A binder for the DUF4440 domain-containing protein of an unclassified Limnohabitans faces a chemically mixed surface. Aliphatic side chains lie among lysines and glutamates on the target's helices, with glycine-bearing loops nearby. The problem is to decide where to offer hydrocarbon, where a polar group, and how large each should be.

The target sequence: MGGRGASLEHQNGMKNMSALIAEEQRRQAMLGGDIAALEALLSEGLVYVHSTGGRDTKTTYLKKLASGSLKYLTLSFEDLQVHAAGPGEMVTGRMSAEVIIGGQSKAIRSLFLTVWMPEPGADGQQVMRMLAYQGAPYPV

The starting design, an 83-residue minibinder: MSKEARAIVGAAGLFKEVKNSPEFQAALKGGDDKEARRLVEARLKAHVKEKGIDRESAEVYSDVMMKQLKANIMLAAQARAAQ

In silico complex, binder last:
Amino acid sequence: MGGRGASLEHQNGMKNMSALIAEEQRRQAMLGGDIAALEALLSEGLVYVHSTGGRDTKTTYLKKLASGSLKYLTLSFEDLQVHAAGPGEMVTGRMSAEVIIGGQSKAIRSLFLTVWMPEPGADGQQVMRMLAYQGAPYPV
Amino acid sequence: MSKEARAIVGAAGLFKEVKNSPEFQAALKGGDDKEARRLVEARLKAHVKEKGIDRESAEVYSDVMMKQLKANIMLAAQARAAQ
């Protein structure tokens, strides 16, 4: 066993793994329509810019999913890379999804960048919350 | 968490409860949109009374849940048409 334990020898990797864990939690919440899980992952200051250029706040994004105006039927993330950003982390990746919008099925492919920032949680521990999302079209 | 966001989260959970019920699923499958709506409205009214949901929050619940109902009716109709 390593000196400070295997889990501690990757503290920078734990920070990267935390953003990757958070991204997987975001993916699962989007796919399952789990609004409570999404709310916990999103900063109150969220700026969400869709690949089409549309913009949402935390509340308007949550309402779209909660109301069924947007529903993910399939959702995968690929090529996730984590970059340090001061006290936070940036994640870049690709998203592939089949969605229902206005009763119509659509295939979406996009590149994305997310910004995750530490914020105080309910118990006073720092948690990572998504402060920004920027999508971009991704040619097939 | 804002009062509106709390209501959105609550409404989503409440609708999921109704959606998972056998009665709601049977109504959707049979094209009984009136019964599907009745089930959603009845559960919403009961929840508002049980939890003492204020008027502003209840309006958010209704907006979210009625939009979800409409989406589910539309998807069920499309599934029947595709048979």

Structures and outcomes alike are computed rather than measured, each effect coming from a comparison of predicted interfaces.

At the outset, the binder's M1 and its helix 1 residues E4, I8, V9 and A12 cover the target's I35, A36, E39, T59, L62 and K63. From helix 4, its D63, V64, K67 and Q68 meet the target's K63, A66 and S67. Each round makes one substitution in the reference, the best design so far.

Round 1 tests V64→I, and the predicted verdict is a gain. Like the valine, this helix 4 isoleucine rests against the target's K63 and A66, while the salt bridge from binder D63 to target K63 disappears. The extra methylene may fill the same space more snugly, though the contacts alone do not explain the gain. I64 is carried forward.

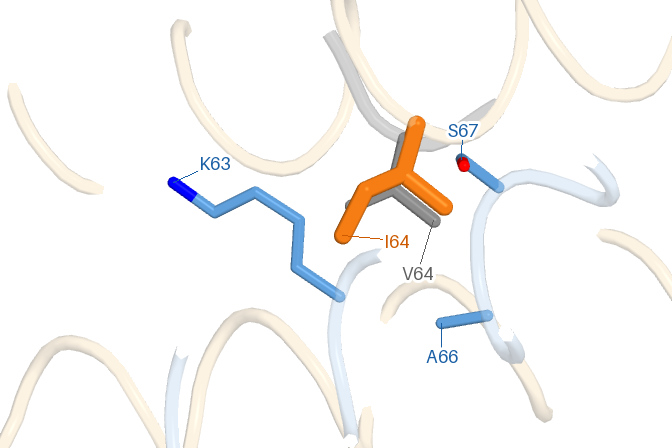
V64→I, with the old side chain in gray, the new one in orange, and target residues K63, A66 and S67 in blue. Each close-up shows one of several predicted models, with close polar atoms joined by dashes; only those that persist from model to model count as bonds in the text.

With Q68→M in round 2, predicted binding suffers badly. The glutamine, on helix 4, hydrogen-bonds to the backbone of target A66 and lies against A66 and S67, and its own backbone bonds to that of S67. The variant cannot be placed reliably on the target. Methionine has similar reach but no amide, which suggests that the side-chain hydrogen bond matters. Q68 stays.

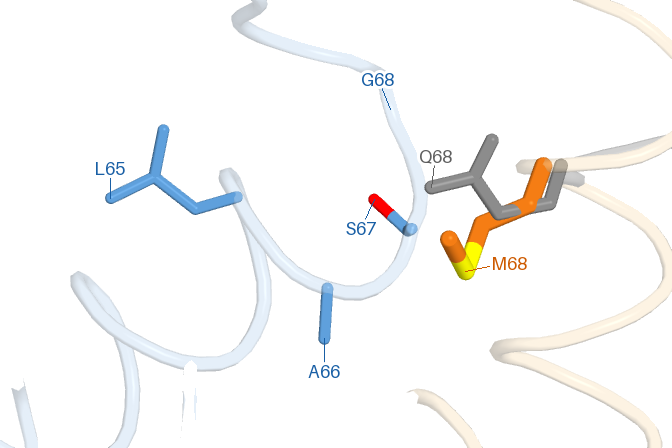
Q68→M, laid onto the reference pose, beside target L65, A66, S67 and G68.

Grafting M1→V onto the reference in round 3 leaves its modelled grip about the same. Either residue, in the loop that begins the binder, touches target E39, so this contact seems to depend little on side-chain shape. The reference keeps methionine.

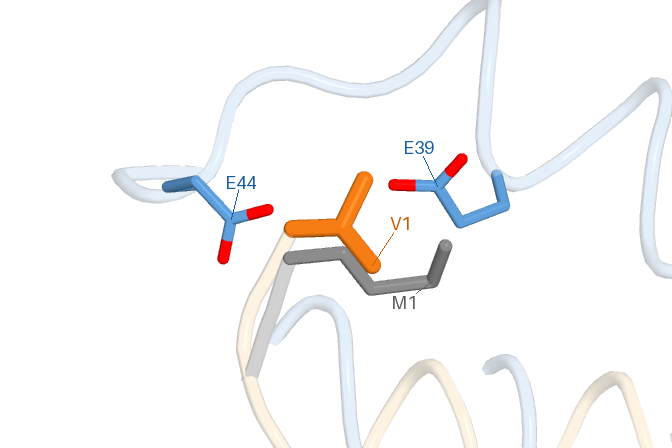
M1→V with target E39 and E44.

In round 4, A12→F leaves the binder's predicted hold far looser. The alanine sets its methyl group, on helix 1, against target I35, whereas the phenylalanine variant finds no dependable binding position. An aromatic ring may be too bulky where the two proteins approach so closely. The substitution is dropped.

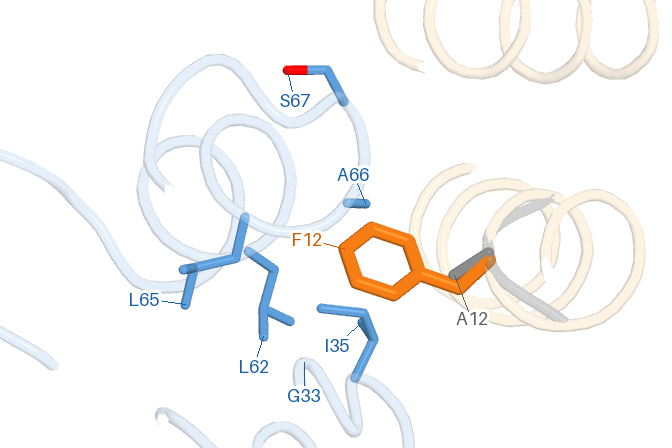
A12→F, superimposed on the reference pose, among target G33, I35, L62, L65 and A66.

After A12→W in round 5, the computed affinity is lower. Tryptophan keeps the contact with target I35, spreads onto D34 and A36, and hydrogen-bonds to the backbone of G33. That bond, which phenylalanine's ring cannot make, may explain why the larger residue does less harm. Both aromatics nevertheless trail alanine, which is retained.

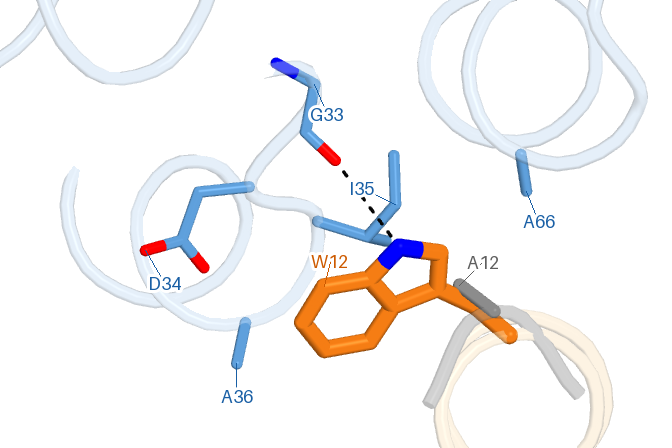
A12→W with target G33, D34, I35 and A36.

Round 6 puts E4→R on the binder: predicted binding is sharply down against the reference. In the reference, this helix 1 glutamate leans on target T59 and forms a salt bridge with K63. With arginine, no trustworthy complex emerges. Reversing the charge beside a lysine plausibly turns attraction into repulsion, and E4 is kept.

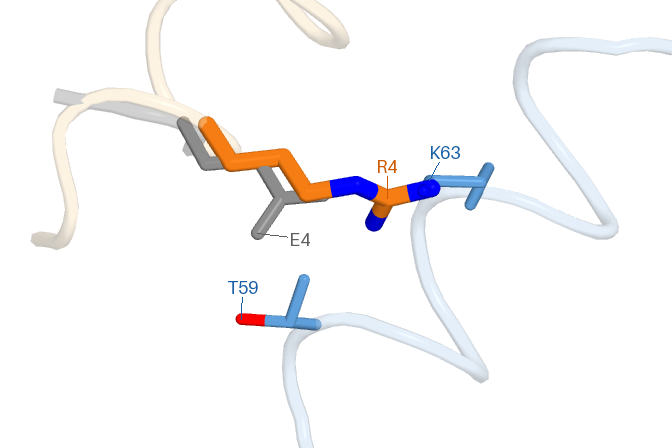
E4→R, laid onto the reference pose, near target T59 and K63.

Round 7 tests V9→H, and the computed verdict is a heavy loss. Valine, on helix 1, nestles against target A36 and E39, but the histidine variant's placement is uncertain. A wider, more polar ring probably fits poorly on the methyl and methylene groups these residues offer. The reference is unchanged.

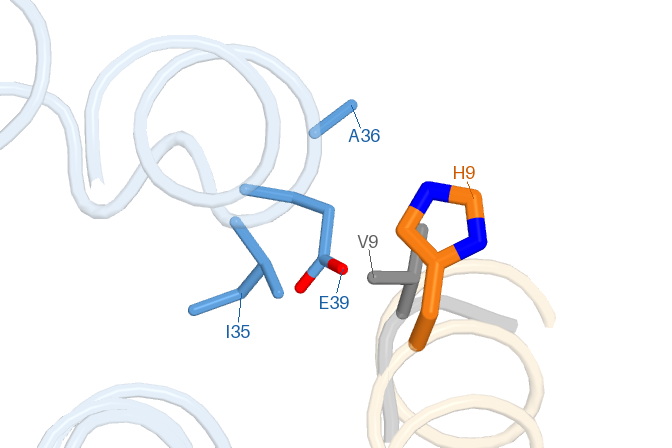
V9→H with target I35, A36 and E39.

As for E4→H in round 8, modelled binding suffers greatly. Histidine still touches target T59 but gives up the salt bridge to K63. Since a largely neutral residue fares badly, as arginine does, the missing negative charge is a likelier common cause than repulsion alone. Glutamate remains.

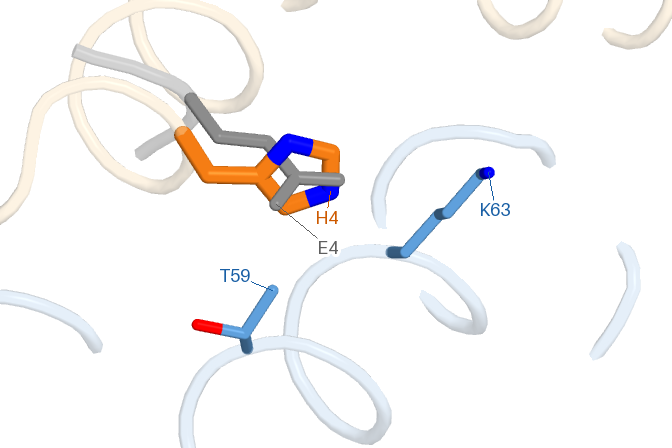
E4→H with target T59 and K63.

Introducing Q68→L in round 9 greatly loosens the binder's expected grip. Leucine has no polar group to replace glutamine's bond to the backbone of target A66, and the variant has no well-defined bound arrangement. As with methionine, nonpolar bulk appears to be a poor exchange for the amide, so it is set aside.

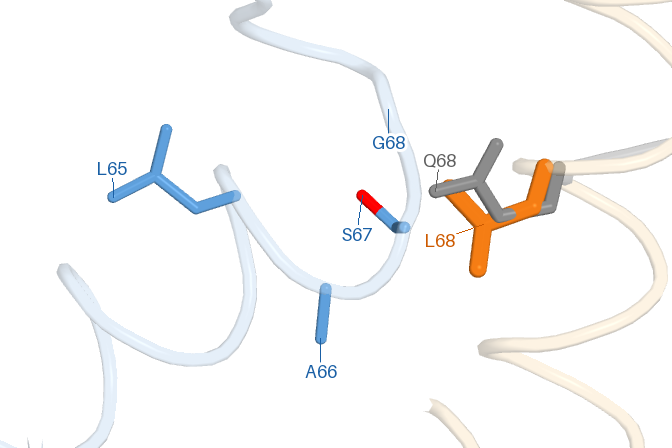
Q68→L, superimposed on the reference pose, beside target L65, A66, S67 and G68.

In round 10, Q78→I leaves the predicted hold looser. This glutamine, far along helix 4, hydrogen-bonds to the backbone of G103 in a target loop, while isoleucine makes no lasting contact with the target. The loss of that polar link is the probable cost, and Q78 is kept.

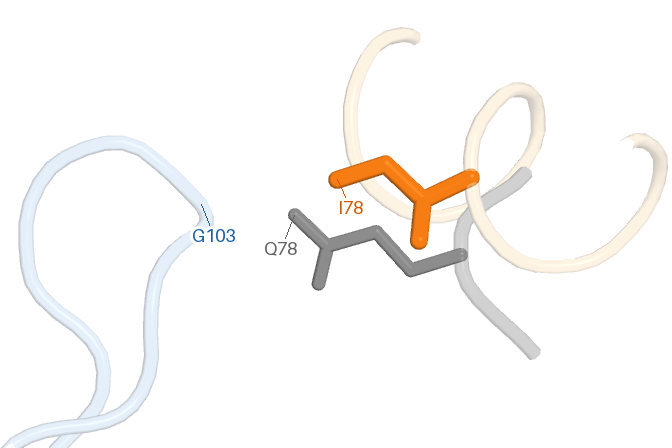
Q78→I with target G103.

After I8→E in round 11, the expected affinity is far lower. Isoleucine reaches from helix 1 onto target L62 and K63, and with glutamate in its place the binder cannot be positioned with confidence. Although a lysine is near, the likely penalty comes from stripping water off a carboxylate beside a leucine. I8 stays.

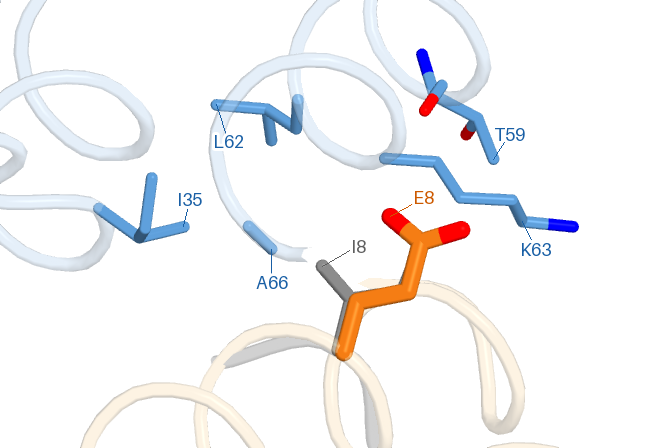
I8→E, laid onto the reference pose, among target I35, T59, L62, K63 and A66.

Round 12 places Q68→K on the binder: computed binding is down. Lysine stays against target S67 but loses the hydrogen bonds to A66 and S67. Elsewhere, binder K67 parts from target S67, and binder M1 gains a backbone hydrogen bond to target E44. Lysine's polar tip may be better tolerated than methionine or leucine, yet none of them matches glutamine, which remains.

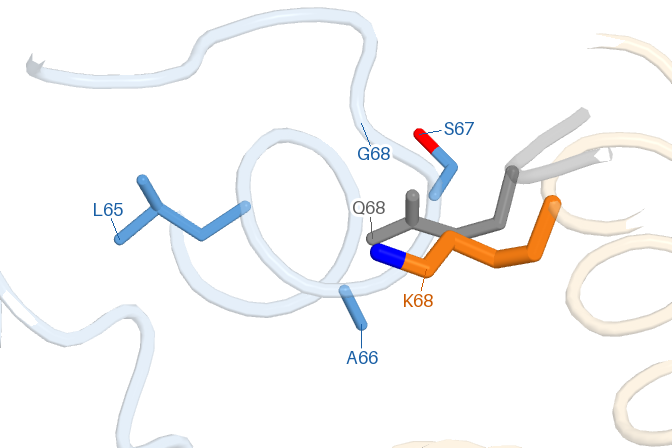
Q68→K with target L65, A66, S67 and G68.

Round 13 tests A5→I, and the predicted verdict is a large gain. The alanine on helix 1 has no consistent partner, whereas isoleucine reaches target E39, K58 and T59. These residues are charged or polar, but each also presents hydrocarbon, and the branched side chain probably fills a gap between them. Binder Q68 loses its packing against target A66 while keeping the hydrogen bond. I5 joins I64 in the reference.

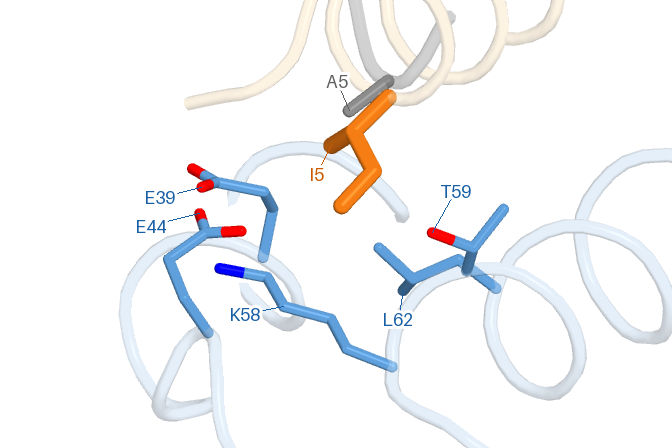
A5→I with target E39, E44, K58, T59 and L62.

With A71→L in round 14, modelled binding improves. Where alanine falls short of the target, leucine extends from helix 4 onto the target's loop residue G68, and binder L75 now meets target I100. Glycine leaves its backbone open to close approach, so the gain may reflect both this contact and better seating of the helix. L71 is carried forward.

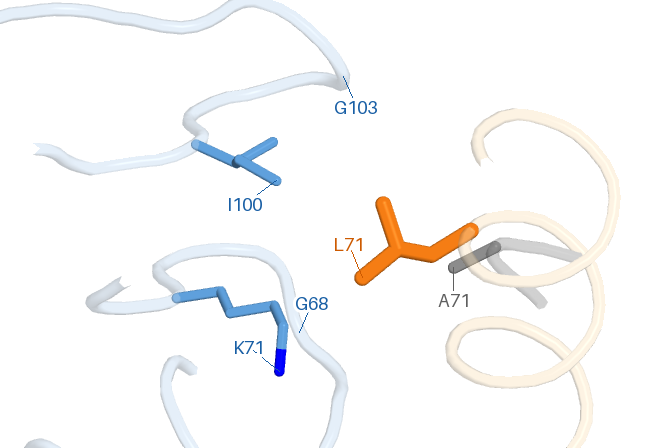
A71→L with target G68, K71, I100 and G103.

Grafting I8→D onto the reference in round 15 severely loosens its predicted grip. Aspartate touches target K63 and forms a salt bridge with it, but loses L62. Binder I5 picks up target L62, and binder V9 shifts from target E39 to I35. Taken with the glutamate result, this suggests that an ion pair cannot repay the loss of nonpolar packing here. Isoleucine is retained.

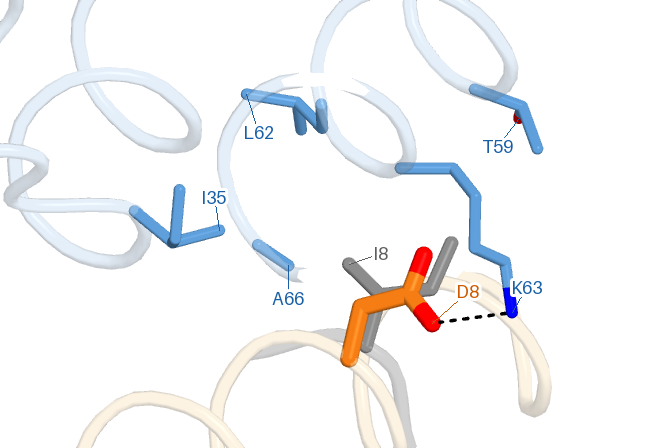
I8→D with target I35, T59, L62, K63 and A66.

In round 16, V9→L leaves the computed hold about as it was. Leucine keeps target A36 and E39 and adds I35. Binder L71 gains target I100, but binder I5 loses target E39. These changes may offset one another, and the position seems to accept a larger aliphatic residue far more readily than histidine. The reference keeps valine.

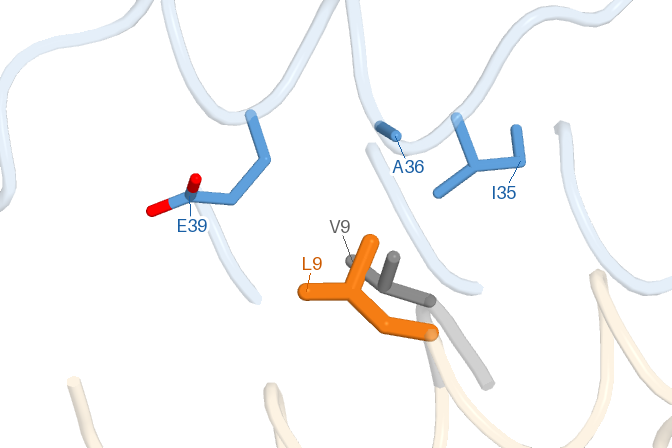
V9→L with target I35, A36 and E39.

The best design of the series carries A5→I/V64→I/A71→L. It is predicted to bind far better than the start, and its interface is modelled with confidence.

Its sequence: MSKEIRAIVGAAGLFKEVKNSPEFQAALKGGDDKEARRLVEARLKAHVKEKGIDRESAEVYSDIMMKQLKLNIMLAAQARAAQ

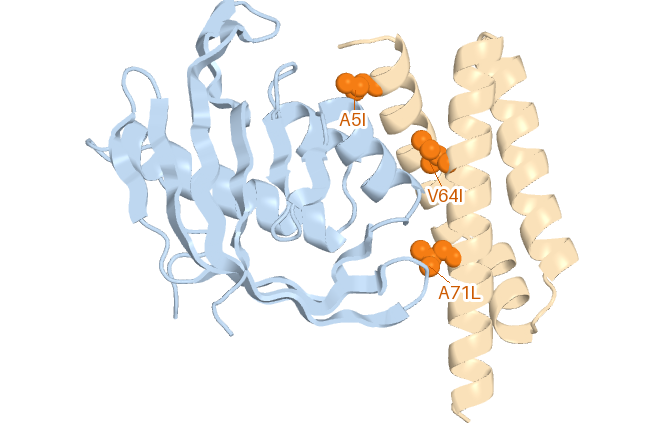
The whole complex, with the target in pale blue, the binder in pale orange, and the side chains of A5→I/V64→I/A71→L as orange spheres.

The predictions favor a binder whose helix 1 presents aliphatic side chains matched to the available space. Isoleucine suits position 5, against target E39, K58 and T59, and position 8, against target L62 and K63. Position 9 takes valine or leucine over target A36 and E39, and position 12 favors a small alanine beside target I35. Glutamate is preferred at position 4, probably for its charge near target K63, although that salt bridge is absent from the best design's model. Methionine and valine serve about equally at position 1.

On helix 4, the predictions favor isoleucine at 64, against target K63, A66 and S67, and leucine at 71, over target G68. Position 68 calls for glutamine, whose amide bonds to the backbone of target A66. Glutamine also outranks isoleucine at 78, though its bond to target G103 does not persist in the best design. The choices to avoid on the binder are acids at 8, histidine at 9, large aromatics at 12, arginine or histidine at 4, and nonpolar residues or lysine in place of the amide at 68.